Engineer: The target is acyl carrier protein from Gammaproteobacteria.

Target sequence: MSQLRVSEDSITQFVLEKLAIRTAIPLKDLTEDTLFSDIGVDSLKAVLICGYLEDEYELEIDPSLMFKHQSAKQVAKALIELMQGDGK

Starting minibinder sequence: SLRERIERYKRELREIRELALEKGNVEVAEHAAETIDDVEEIFYDFSPRLAKFALEEAAEQIKEMREALQ

A model of the two together, with the target as the first chain:
């Protein structure tokens, strides 16, 4: 797995783009700090985002990662740590 | 099977949507419709592991929607 084209910022942007599609909130109204609870991300939407992340980054991700974190930035940080092995 | 469970939950969600519309509860009707779409995407696009997780979450949402319509 190459880390050269993956960054916290790129993951954050990916999550925001998928959130915009799944919540029907314009991307311009979402930020890296927007709380999932504020935009109606329920457990099934969290599973959807998890699936998108697994496909994009070729990982298996426990959906609980989406439940532990409140924003796209926090999810991105957690995923970077998982990819680097720091959180193992 | 996962397919049989998915189709059963989708039928339950359609019934919930119809009942919600009959009662004038637009919020629950929209939630049921969204839940059908989310479940379908997870089942067709992602791994069986995620599909099984989604089924457990969908069962809980069905229960909550039915309680909201009582």
């Amino acid at each position: 797995m190459s880390q050269l084209r993956v960054s916290e910022d790129s993951i954050t942007q990916f999550v925001l783009e998928k959130l915009a599609i799944r919540t029907a909130i314009p991307l311009k109204d979402l930020t890296e700090d927007t709380l999932f609870s504020d935009i109606g991300v329920d457990s099934l939407k969290a599973v959807l985002i998890c699936g998108y992340l697994e496909d994009e980054y070729e990982l298996e991700i426990d959906p609980s990662l989406m439940f532990k974190h409140q924003s796209a930035k926090q999810v991105a940080k957690a995923l970077i740590e998982l990819m680097q092995g720091d959180g193992k | 099977s996962l397919r049989e469970r998915i189709e059963r939950y989708k039928r339950e969600l359609r019934e919930i949507r119809e009942l919600a519309l009959e009662k004038g509860n637009v919020e629950v009707a929209e939630h049921a419709a969204e839940t059908i779409d989310d479940v379908e995407e997870i089942f067709y696009d992602f791994s069986p592991r995620l599909a099984k997780f989604a089924l457990e979450e969908a069962a809980e949402q069905i229960k909550e929607m039915r309680e909201a319509l009582q």

Analyst: Every structure and binding outcome here is computed, not measured.

Engineer: If I42Y were made in the binder, would you predict stronger or weaker binding?

Analyst: Weaker. I42, on binder helix 2, rests against target V47 and L48. Tyrosine keeps L48 but trades V47 for L44, and binder E57 loses its hydrogen bond to target S43. The larger ring probably fits this nonpolar patch less well. The starting design remains the running best.

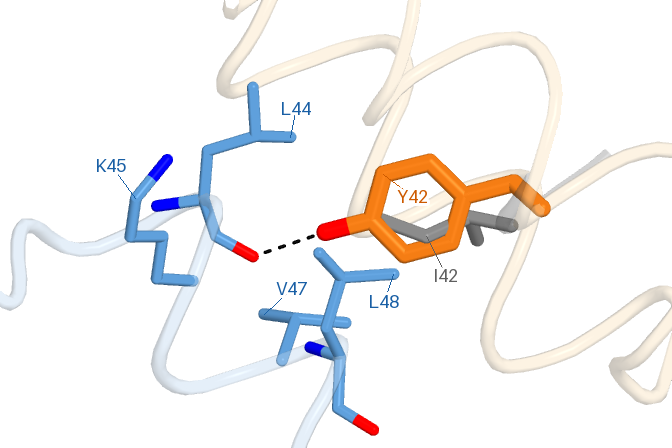
I42Y, with the old side chain gray, the new one orange, and target L44, K45, V47 and L48 blue. Here and below, any dashes link polar atoms that lie close in one sampled model; a bond that most other predictions lack is treated as absent in the text.

Engineer: What does F53W do to the predicted strength of the complex?

Analyst: Strengthens it. F53, on binder helix 3, touches only target P63, whereas tryptophan also reaches V47 and F67. Covering more of that hydrophobic surface plausibly helps in this design, which becomes the running best.

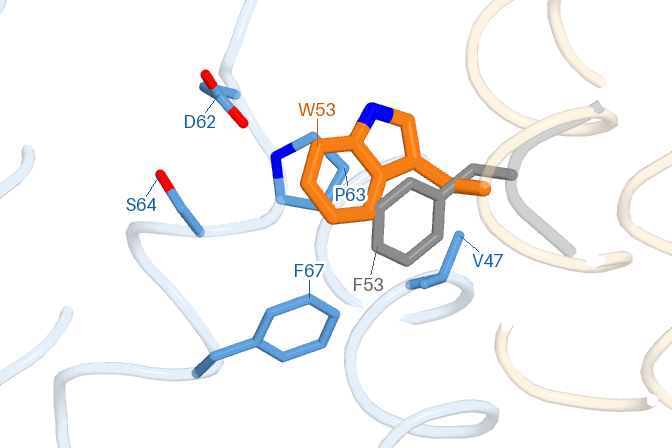
F53W beside target V47, P63 and F67.

Engineer: With V39K and R49L, is the binder expected to become less sticky?

Analyst: Yes, far less. Binder V39 touches target L44, while binder R49 forms salt bridges with target E54 and E60 and a hydrogen bond to the I61 backbone. The new design cannot be placed reliably on the target. Putting a charge beside leucine or removing the arginine could each be responsible.

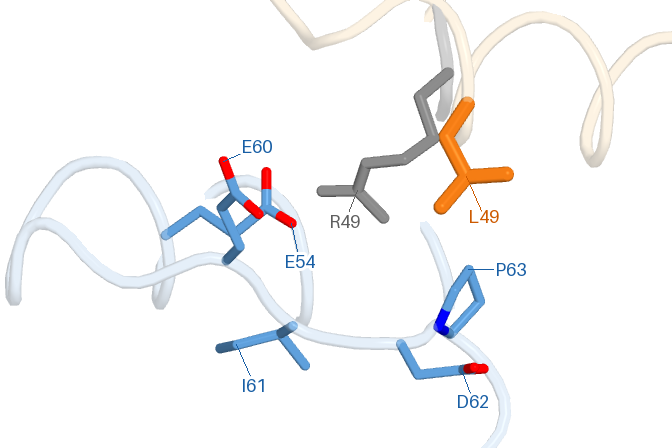
R49L near target E54, E60 and I61.

Engineer: Would V26I give a stronger or weaker predicted binder?

Analyst: Neither; it is comparable to the running best. Both valine and isoleucine lack lasting target contact at this helix 2 position, so the extra carbon probably has nothing to engage. V26 stays.

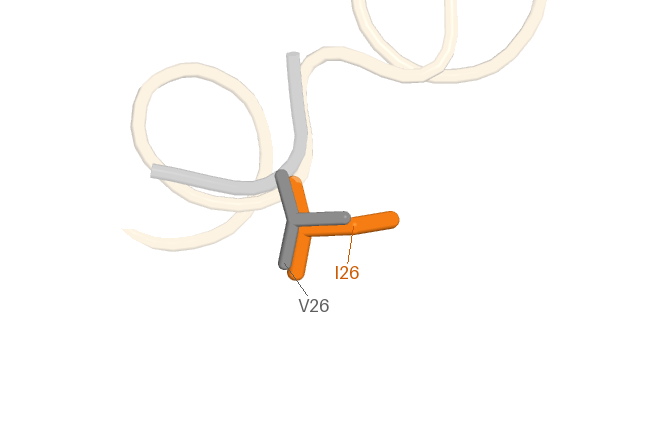
V26I, with no target residue close enough to draw.

Engineer: What do F46H and L50H together do to modelled binding?

Analyst: Nothing notable. In the binder's loop, H46 keeps target D55 but loses G51 and Y52. On helix 3, H50 keeps target V47 and P63, adding hydrogen bonds to E54 and the G51 and I61 backbones. Binder I42, however, leaves target V47 and L48. Gains and losses may cancel, and neither substitution is kept.

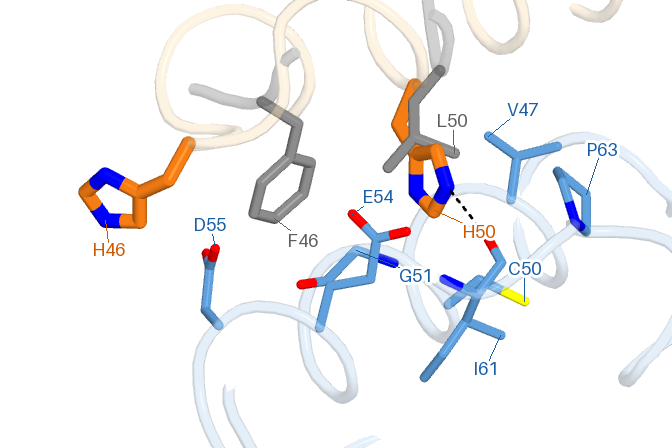
F46H and L50H among target V47, G51, E54, D55, I61 and P63.

Engineer: Does I16V make the binder less sticky in the predictions?

Analyst: No, about equally sticky. This position lies on binder helix 1, where neither side chain steadily engages the target. The running best is unchanged.

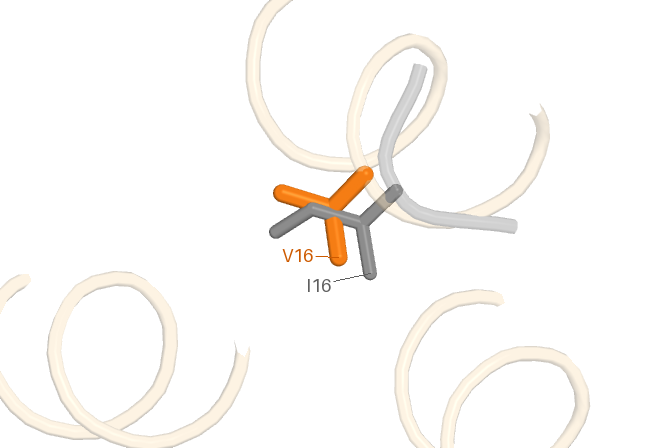
I16V, with no target residue near enough to show.

Engineer: If D38L and R49D were made, would you expect stronger or weaker binding?

Analyst: Much weaker. On binder helix 2, L38 contacts target L44, K45 and L48 but gives up aspartate's salt bridge to K45. Binder D49 loses arginine's hold on target E54, E60 and I61. Losing complementary charges at both sites probably hurts, though their shares cannot be separated.

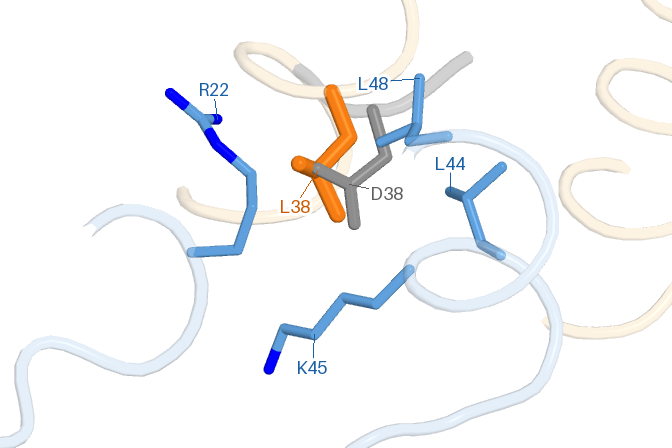
D38L beside target R22, L44, K45 and L48.

Engineer: What does D38S alone do to the computed strength of the complex?

Analyst: Weakens it. Serine still touches target L44, but the salt bridge to K45 disappears, and neighboring binder V39, E41 and I42 lose some packing. That suggests the negative charge helps seat helix 2.

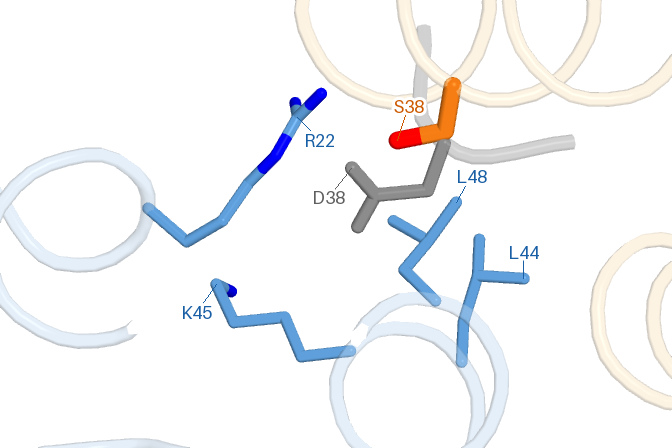
D38S facing target R22, L44, K45 and L48.

Engineer: With E57S, is the binder predicted to be less sticky?

Analyst: Yes, less sticky. On binder helix 3, serine retains glutamate's hydrogen bond to target S43 and its packing against S43 and L44, so the contacts don't explain the drop.

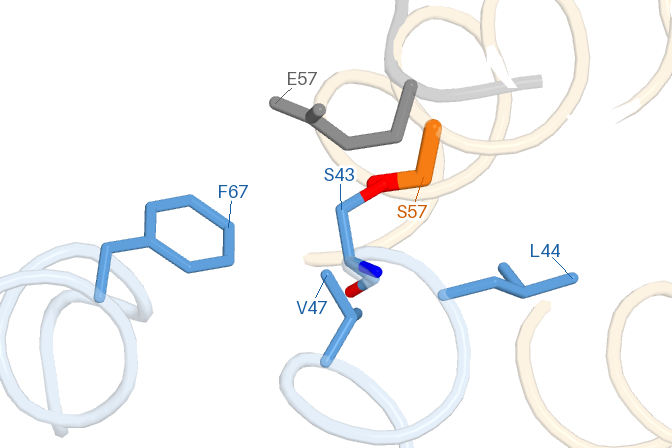
E57S near target S43 and L44.

Engineer: Would D38E with E41K make a stronger or weaker modelled binder?

Analyst: Weaker. Binder E38 keeps the salt bridge to target K45 but sits near the similarly charged D42. Further along helix 2, K41 replaces a salt bridge to target R22 with a like-charge encounter and loses the hydrogen bond to Y52. Either repulsion could contribute.

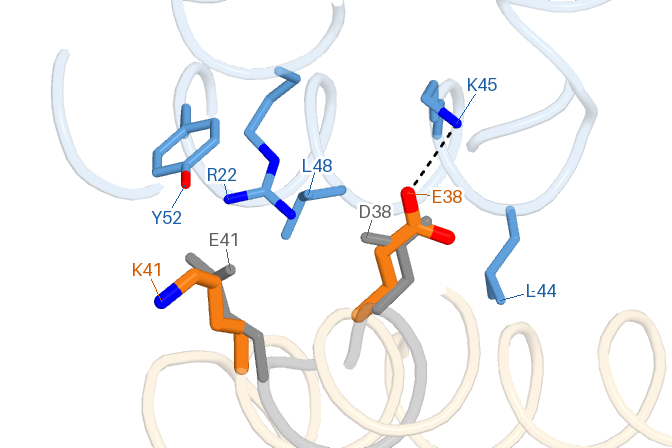
D38E and E41K beside target R22, K45, L48 and Y52.

Engineer: What do F46D and E57W do to predicted affinity?

Analyst: They lower it sharply. Binder F46 lies against target G51, Y52 and D55, and binder E57 hydrogen-bonds to target S43. No trustworthy bound arrangement emerges after the substitutions. Aspartate might repel target D55, or tryptophan might crowd its site.

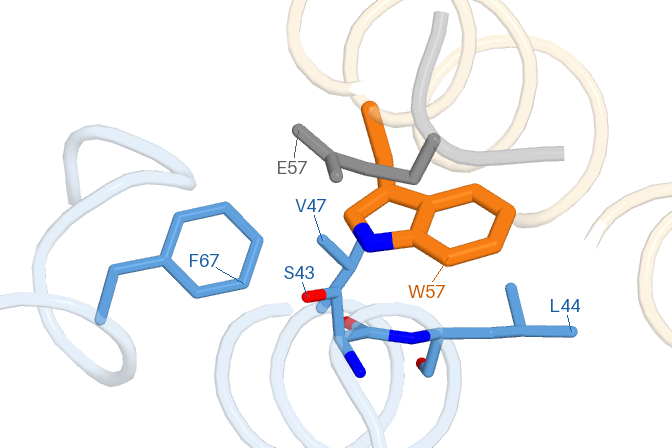
E57W near target S43, L44, V47 and F67.

Engineer: With F46L, do you expect the binder to become less sticky?

Analyst: No, stickier. The loop side chain moves from target G51, Y52 and D55 onto L48, plausibly a better hydrophobic match. Binder D45 takes over from E41 in hydrogen-bonding to target Y52, and binder D38 gains packing, although E41 loses its salt bridge to target R22. F46L joins F53W in the running best.

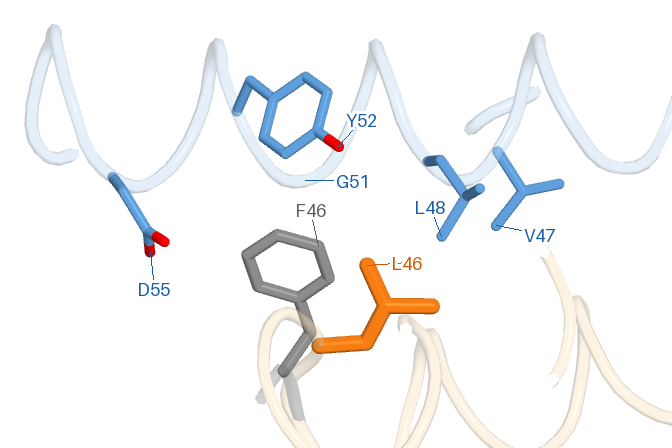
F46L among target L48, G51, Y52 and D55.

Engineer: If E34N and L50F were made, would predicted binding be stronger or weaker?

Analyst: Weaker. On binder helix 2, N34 exchanges a salt bridge to target K45 for hydrogen bonds to K45 and the R22 backbone. Binder F50 keeps target C50, E54 and P63 but trades V47 for G51. The cost could come from the lost charge, the shifted packing or both.

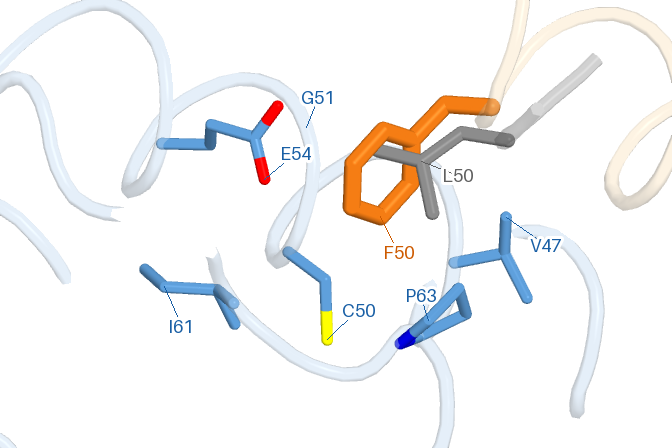
L50F among target V47, C50, G51, E54 and P63.

Engineer: What does D37N do to the complex's modelled strength?

Analyst: Nothing notable. Aspartate and asparagine at this helix 2 position only graze target R22, so the charge seems to matter little. Binder D37 stays.

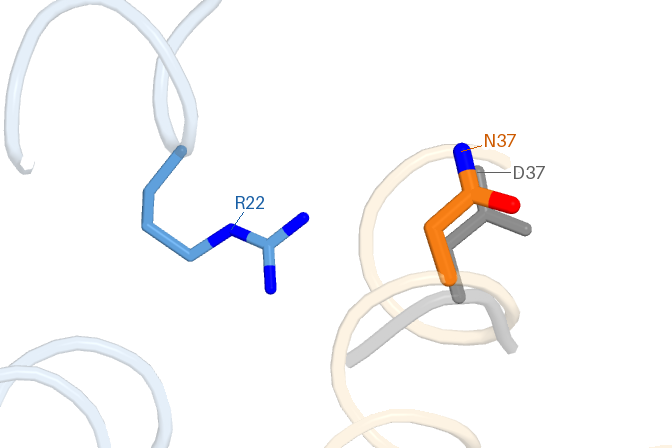
D37N near target R22.

Engineer: Are D37W and E57Y together predicted to make the binder less sticky?

Analyst: Yes, much less. Binder W37 now leans on target R22. Binder Y57 spreads over target S43, L44, V47 and F67 but loses the S43 hydrogen bond. Bulk may be a poor replacement for that polar contact, but neither substitution is isolated here.

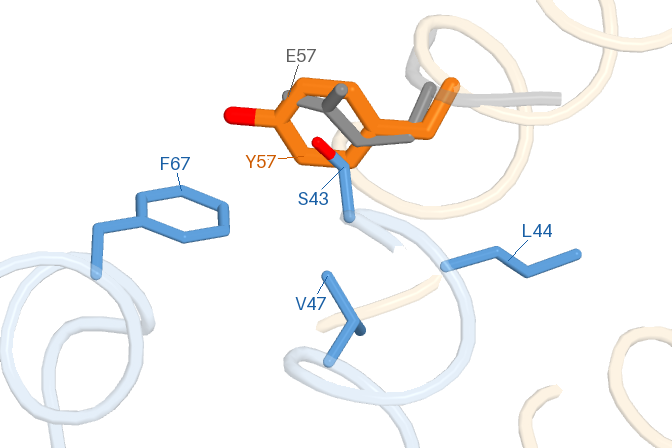
E57Y beside target S43, L44, V47 and F67.

Engineer: Would you expect D38N to give a stronger or weaker binder?

Analyst: Weaker. In the running best, binder D38 forms salt bridges with target R22 and K45. Asparagine hydrogen-bonds to R22 and still touches target L44 and L48, but loses those bridges. Since its size is similar, this points to charge, consistent with D38S.

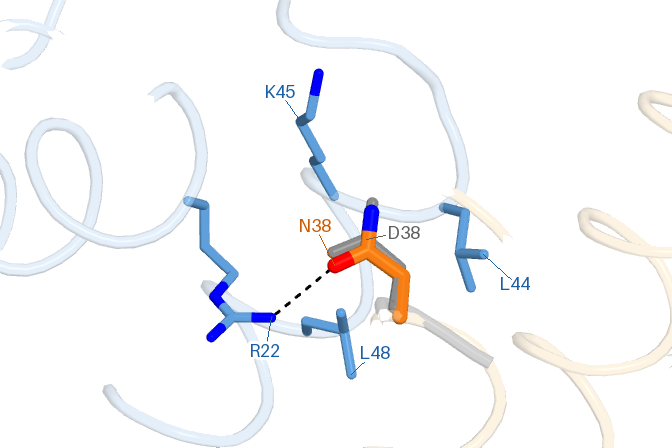
D38N facing target R22, L44, K45 and L48.

Engineer: What do E27G and Q61L do to predicted binding?

Analyst: They strengthen it. Binder position 27, on helix 2, has no persistent target contact before or after. On helix 3, L61 gives up glutamine's hydrogen bond to target S43, keeps touching D42 and adds L44. Leucine against leucine is a plausible gain, though E27G may contribute too. Both enter the running best.

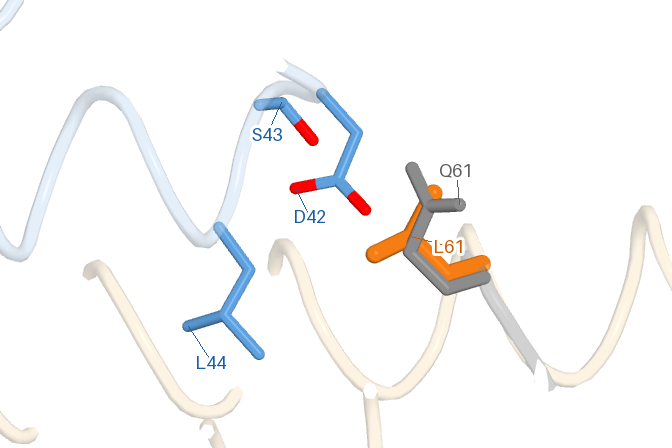
Q61L beside target D42, S43 and L44.

Engineer: With W53F and E57Q, does the modelled binder become less sticky?

Analyst: No, about equally sticky. Binder F53 covers target V47, P63 and F67 as tryptophan does. Binder Q57 preserves the hydrogen bond to target S43 and adds contact with L44, suggesting that this position needs no charge. Neither substitution is carried forward.

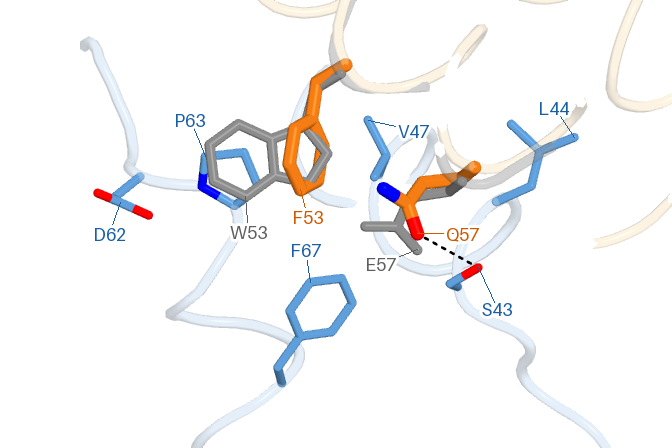
W53F and E57Q near target S43, L44, V47, P63 and F67.

Engineer: If W53F were made alone, would you predict stronger or weaker binding?

Analyst: Neither; it is comparable. Phenylalanine keeps target V47 and P63, while binder E57 picks up the lost contact with target F67. In the starting design phenylalanine reaches only P63, which may explain why tryptophan helps there and offers no clear advantage here. W53 stays.

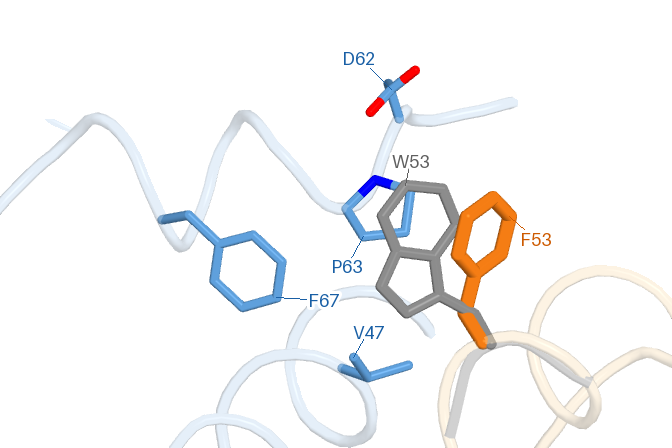
W53F beside target V47, P63 and F67.

Engineer: Which design is best overall?

Analyst: The one carrying E27G, F46L, F53W and Q61L. It is predicted to bind far better than the start, with a confidently modelled interface.

Final sequence: SLRERIERYKRELREIRELALEKGNVGVAEHAAETIDDVEEIFYDLSPRLAKWALEEAAELIKEMREALQ

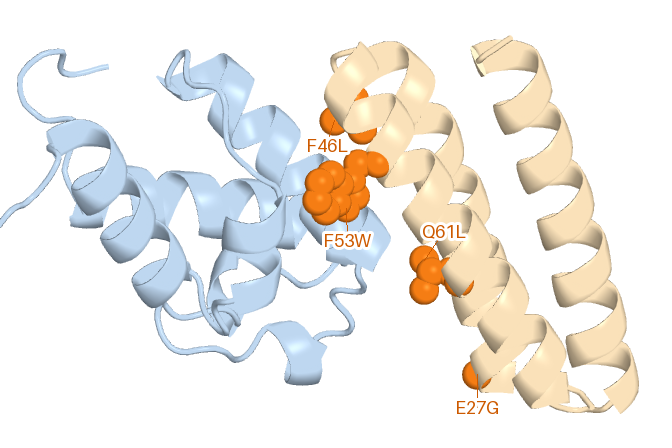
The final complex, with the target pale blue, the binder pale orange and side chains that differ from the start as orange spheres.

Engineer: What does this target want from a binder?

Analyst: The predictions favor hydrophobic packing flanked by complementary charges. Binder I42, L46, L50 and L61 supply aliphatic side chains to the surface formed by target L44, V47, L48 and P63. An aromatic at binder position 53 covers target V47 and P63, with tryptophan or phenylalanine serving in the final design.

Around that patch, they favor aspartate at binder position 38, facing target R22 and K45, and glutamate or probably glutamine at position 57, facing target S43. Paired substitutions suggest, less directly, keeping binder E34 for target K45 and binder R49 for target E54 and E60.

They disfavor neutralizing binder D38, shortening E57 to serine and putting tyrosine at position 42. Designs with large aromatics at 57, reversed charges at 41 or 49, or aspartate at 46 also fare worse, always alongside another substitution. Extra contact alone does not reliably improve predicted binding, especially when a salt bridge or hydrogen bond is lost with it.